The target is a bacterial protein containing an Activator of Hsp90 ATPase homologue 1/2-like C-terminal domain.

Target sequence: MSQQQSQHFAFNPAFDFAIERFIDAPPRLVWEALTKPEHIKEWYMPRQWGRVVRTELELRPGGAFSIDIAVGEGQEVPNLGCVLDVVPNERLVWTSMLFPGYRPAVFDDIPITAVMTLKAEGSGTRYVFTALHRSEADLQTNQTSGFYEGTKIAVEQFVERVEAIR

Starting minibinder sequence: SDDDLFEAREKLEKKFRRELRKVRNSDLGPAEKRFARYKLLRRLLRAIRRMFRAYLRAERARQ

Every structure here is computed, and each change in binding reflects a prediction of the variant's interface rather than a measurement.

The first round puts glutamine in place of Arg42, on the binder's second helix, and computed binding goes down. The arginine hydrogen-bonds to the target's Asn79 and Pro78 backbone, and both packs and forms a salt bridge with Asp109. Glutamine keeps the hydrogen bonds and touches Val77 but loses Asp109, so the positive charge probably matters. The starting design remains the template on which replacements are made.

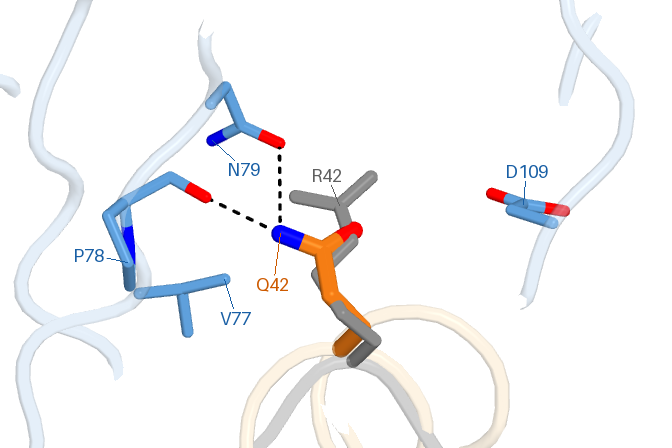
Glutamine in place of Arg42 near Val77, Pro78, Asn79 and Asp109, with the old side chain gray, the new one orange and target residues blue. Only one of the repeated predictions is pictured each time, with dashes for its possible hydrogen bonds; the discussion ignores those that don't recur across predictions.

With histidine in place of both Phe35 and Phe52, on the second helix, the design scores level with the template. His35 gives up the contact with the target's Val106. His52 loses Ile153 but stays against Gln48 and Trp49, adding a hydrogen bond to the tryptophan. Gains and losses may cancel, and neither replacement is kept.

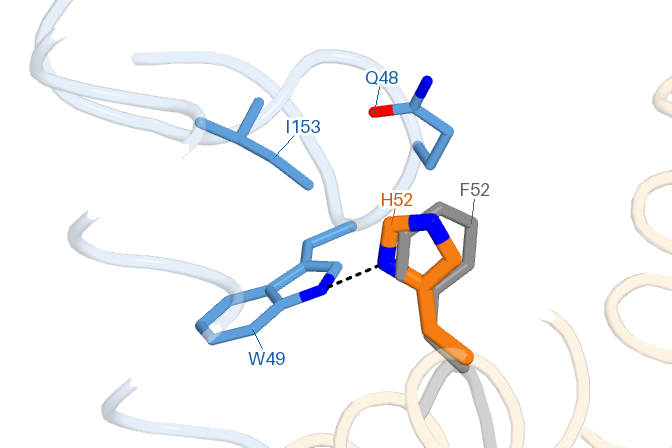
Histidine in place of Phe52, with the target's Gln48, Trp49 and Ile153.

Tyrosine in place of the binder's Lys39 is disfavored by the calculation. The lysine only grazes the target's Asp108, whereas the ring lies against it, and the binder's Arg46 gains a salt bridge there too. These added contacts do not explain the drop, though removing a positive charge beside an acidic loop may contribute.

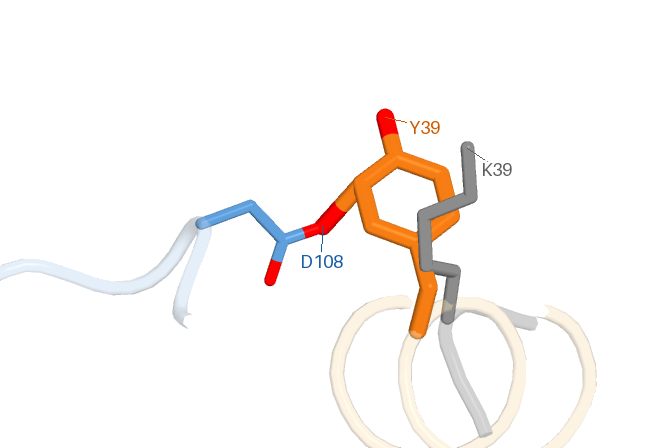
Tyrosine in place of Lys39, beside the target's Asp108.

Next comes tyrosine in place of Arg49, on the second helix, and computed binding goes up. The arginine lies against the target's Trp49, Gly146 and Phe147 with no salt bridge to reward its charge. Tyrosine keeps all three and adds Met45, although the binder's Phe52 slips off Ile153. An aromatic ring plausibly suits this largely nonpolar patch better, and the variant becomes the template.

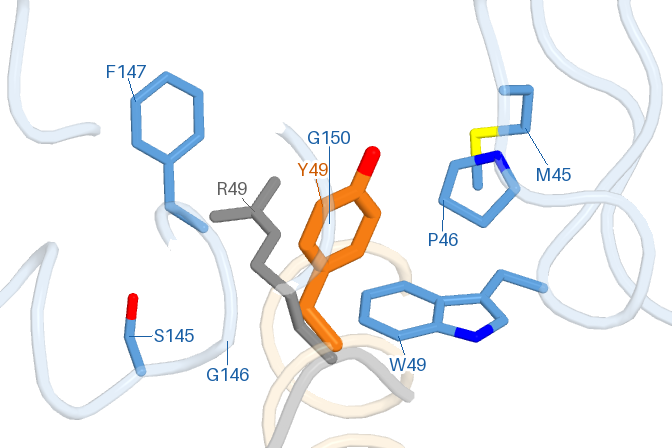
Tyrosine in place of Arg49, among the target's Met45, Trp49, Gly146 and Phe147.

Glutamine in place of Arg9, together with asparagine in place of Arg42, scores far below the template. Arg9 reaches from the first helix to the backbone of the target's Gln48, while Arg42 holds Pro78, Asn79 and Asp109. With shorter, neutral side chains at both sites, the binder has no reliable predicted placement. Losing two separate polar anchors is a likely cause, but their shares cannot be separated.

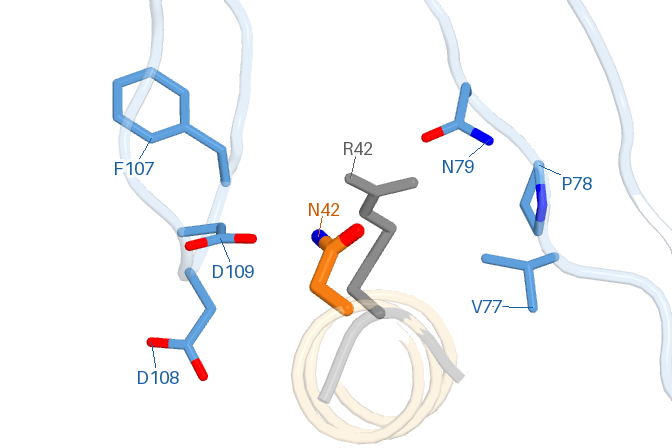
Asparagine in place of Arg42, near the target's Pro78, Asn79 and Asp109.

Phenylalanine in place of the binder's Tyr49 leaves computed binding essentially unchanged. It meets the same target residues, Met45, Trp49, Gly146 and Phe147, which suggests that the ring does the work and the hydroxyl is dispensable. The template keeps its tyrosine.

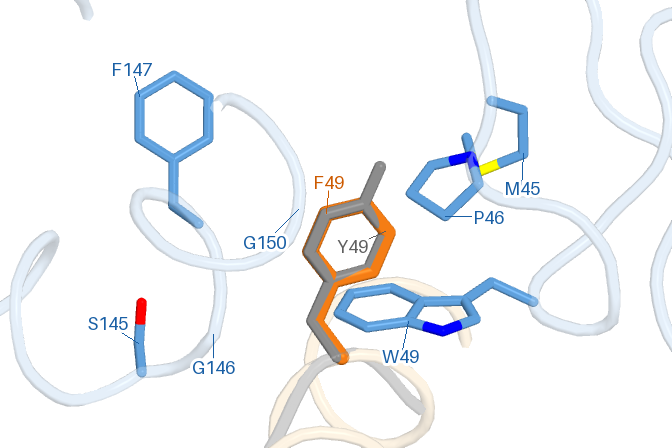
Phenylalanine in place of Tyr49, with the target's Met45, Trp49, Gly146 and Phe147.

The calculation is similarly indifferent to tyrosine in place of the binder's Phe35. Either ring rests on the target's Val106. The binder's Lys39 and Arg46 pick up contacts with Asp108, including a salt bridge from the arginine, but these bring no clear benefit, and Phe35 stays.

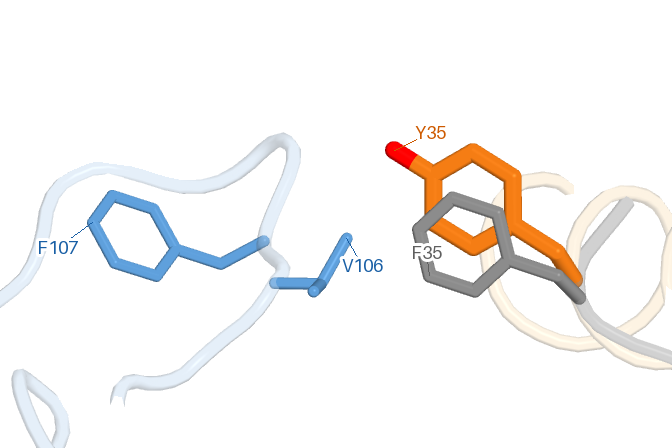
Tyrosine in place of Phe35, beside the target's Val106 and Phe107.

Arginine in place of Glu13 and tyrosine in place of Arg43 together send computed binding sharply down. In the template, Glu13 on the first helix brushes the target's Gly72 and Glu73, and Arg43 on the second forms a salt bridge with Asp108. The variant cannot be placed with confidence. Tyrosine could not make that bridge, but the charge reversal on the first helix may also be responsible.

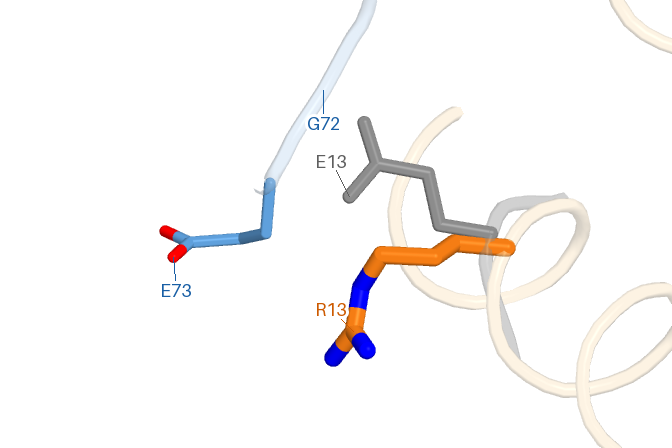
Arginine in place of Glu13, overlaid on the template's pose near the target's Gly72 and Glu73.

A round with isoleucine in place of Phe16 and glutamine in place of Phe52 scores below the template. Position 16, on the first helix, makes no lasting target contact in either form. Gln52 stays on the target's Trp49 and trades Gln48 for Pro46 and Ile153. Meanwhile the binder's Tyr49 loses Trp49 and Phe147, and Arg43 loses its bridge to Asp108. The disturbed aromatic packing may be the cost, and either replacement could cause it.

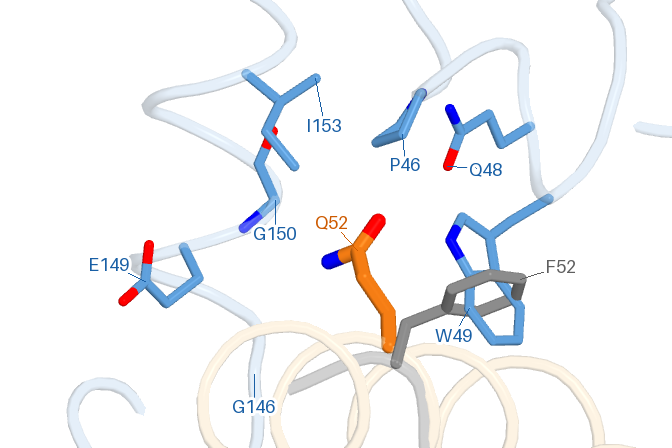
Glutamine in place of Phe52, with the target's Pro46, Gln48, Trp49 and Ile153.

A round with tyrosine in place of Phe16 and histidine in place of Phe52 scores above the template. His52 gives up the target's Gln48 but both packs on Trp49 and hydrogen-bonds to it, as a small polar ring can. Tyr16 only just reaches Gln75, yet the first helix gains hydrogen bonds from Arg9 to the Val71 backbone and from the Glu13 backbone to Gln75. His52 brought no net gain when paired with His35, so the credit stays with the present pair, and both enter the template.

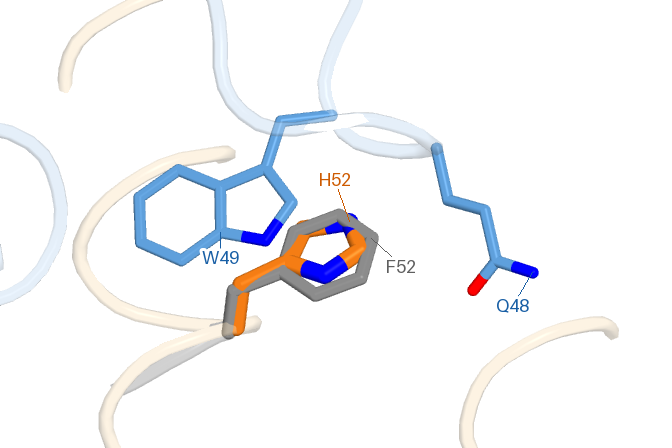
Histidine in place of Phe52, next to the target's Gln48 and Trp49.

Computed binding holds steady with glutamate in place of Asp4. Neither residue engages the target consistently from this spot near the start of the first helix, and the charge is the same. The replacement is not carried forward.

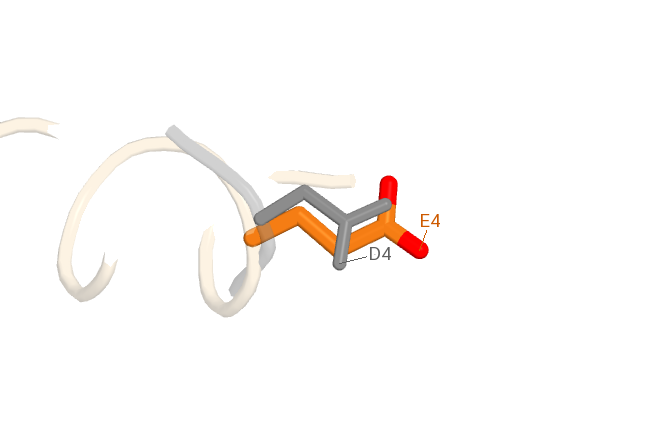
Glutamate in place of Asp4, with no target residue close enough to draw.

Leucine in place of Arg50, combined with tyrosine in place of His52, is strongly disfavored, and no dependable pose emerges. The binder's Arg50 lies against the target's Ser145 and shares a backbone-to-backbone hydrogen bond with it, which leucine could in principle keep. The trouble may lie in losing the arginine's side-chain packing, or in fitting a longer ring where His52 meets the target's Trp49.

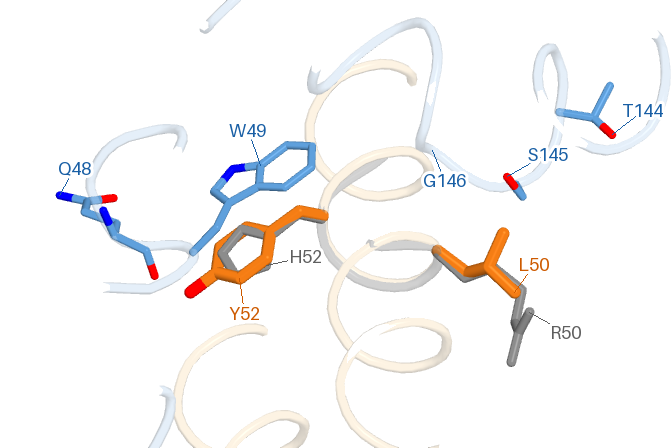
Tyrosine in place of His52 and leucine in place of Arg50, overlaid on the template's pose near the target's Trp49 and Ser145.

With proline in place of Leu41 and tyrosine in place of Arg53, both on the second helix, computed binding goes down. Leucine covers the target's Gln75, Val77 and Pro78, whereas proline reaches only Val77 and tends to distort helices. Tyr53 keeps Thr144 and Gly146 and adds Glu149, but loses the hydrogen bond to the Thr144 backbone. The first helix also loses its bonds to Val71 and Gln75, so the cost could have several sources.

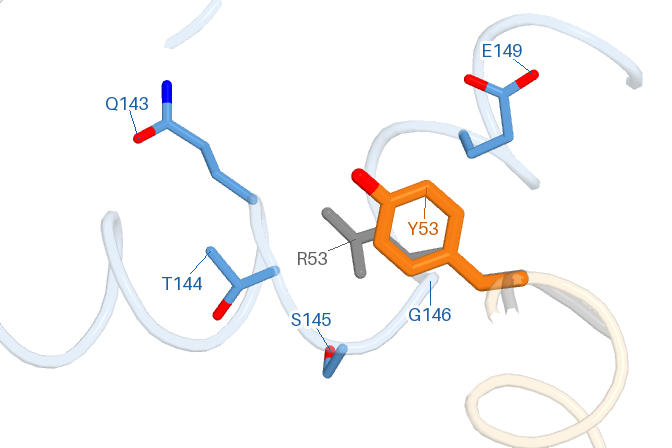
Tyrosine in place of Arg53, near the target's Thr144, Gly146 and Glu149.

Methionine in place of the binder's Leu56 scores about the same as the template. Leucine skims the target's Trp49, Glu149 and Ile153, and the longer methionine settles against the last two. Closer packing here apparently adds little, and Leu56 remains.

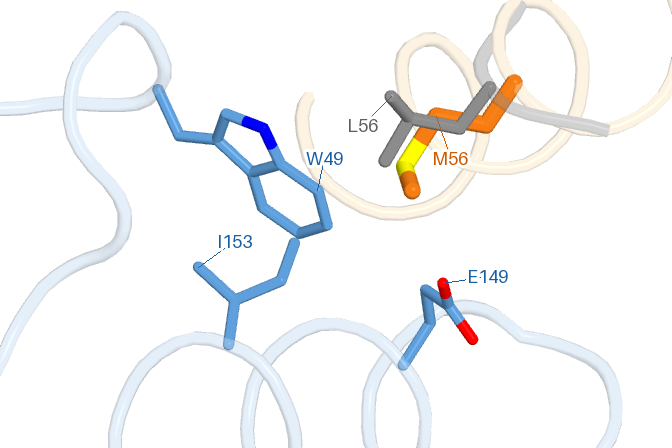
Methionine in place of Leu56, with the target's Trp49, Glu149 and Ile153.

Pairing leucine in place of Arg9 with glutamine in place of Arg42 makes computed binding fall steeply, and the binder's position becomes uncertain. Arg9 in this template hydrogen-bonds to the backbone of the target's Gln48, Trp49 and Val71, which a leucine side chain cannot do. Gln42 alone cost the Asp109 salt bridge in the starting design but still docked. That hints at an added penalty for losing Arg9, though the templates differ.

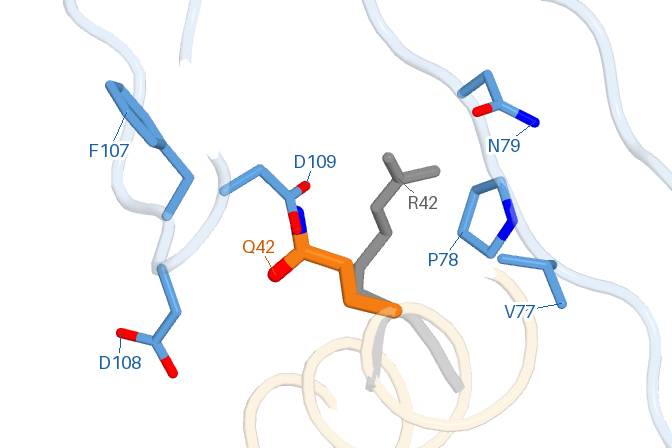
Glutamine in place of Arg42, overlaid on the template's pose near the target's Pro78, Asn79 and Asp109.

Arginine in place of the binder's His52 scores far below the template. The histidine packs against and hydrogen-bonds to the target's Trp49, while the arginine variant finds no convincing arrangement. This replacement comes alone, so the loss belongs to it. A long, positively charged side chain probably fits poorly beside Trp49, with the target's own Arg47 nearby.

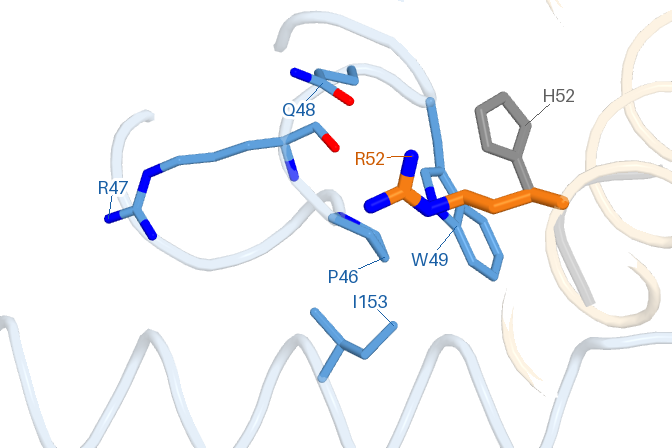
Arginine in place of His52, overlaid on the template's pose near the target's Arg47, Gln48 and Trp49.

The calculation heavily disfavors aspartate in place of Tyr38 together with leucine in place of Arg50, and yields no trustworthy pose. The binder's Tyr38 rests on the target's Pro78, and aspartate would bring a negative charge to that nonpolar contact, near an acidic loop. Leu50 again alters the side chain against Ser145. It appears in two large drops but never alone, so its part remains uncertain.

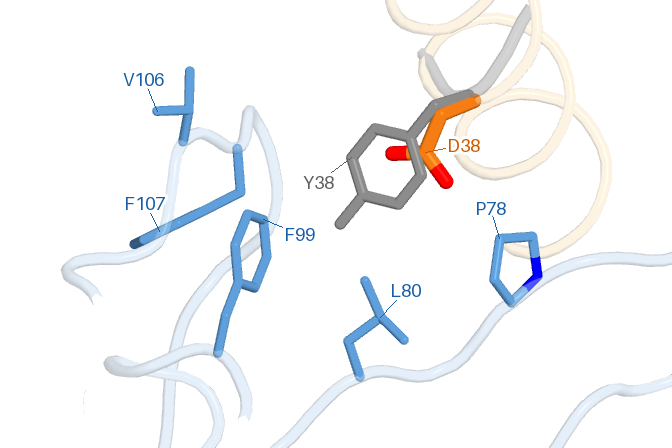
Aspartate in place of Tyr38, overlaid on the template's pose near the target's Pro78, Phe99 and Phe107.

The best design overall carries tyrosine in place of Phe16, tyrosine in place of Arg49 and histidine in place of Phe52. It scores far above the starting design, with a confidently predicted interface.

Final sequence: SDDDLFEAREKLEKKYRRELRKVRNSDLGPAEKRFARYKLLRRLLRAIYRMHRAYLRAERARQ

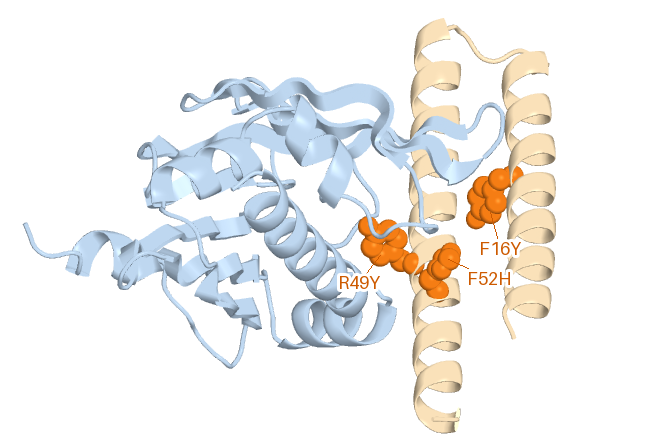
The final complex, with the target pale blue, the binder pale orange and side chains that differ from the start as orange spheres.

The predictions favor a binder whose second helix carries most of the interface. Binder position 49 wants an aromatic ring, tyrosine or phenylalanine, against the target's Met45, Trp49, Gly146 and Phe147. Position 52 accepts phenylalanine or histidine beside Trp49, with histidine favored in company with Tyr16. The binder's Tyr38, Leu41, Leu44, Leu45 and Ile48 supply nonpolar packing along the target's Val71, Val77 and Pro78, though none is tested alone.

Around that packing, the calculation favors positive side chains facing the target's Asp108 and Asp109. The clearest case is the binder's Arg42, which combines hydrogen bonds with a salt bridge and is joined by Arg43 and Arg46. Arg9 and Arg53 hydrogen-bond to the target's backbone and Arg50 lies against Ser145, and all three look worth keeping on the evidence of paired replacements. Conservative changes at positions 4, 35 and 56 make little predicted difference. The single replacements to avoid are arginine at 52, glutamine at 42 and tyrosine at 39, while proline at 41 and aspartate at 38 are suspect from the pairs in which they appear.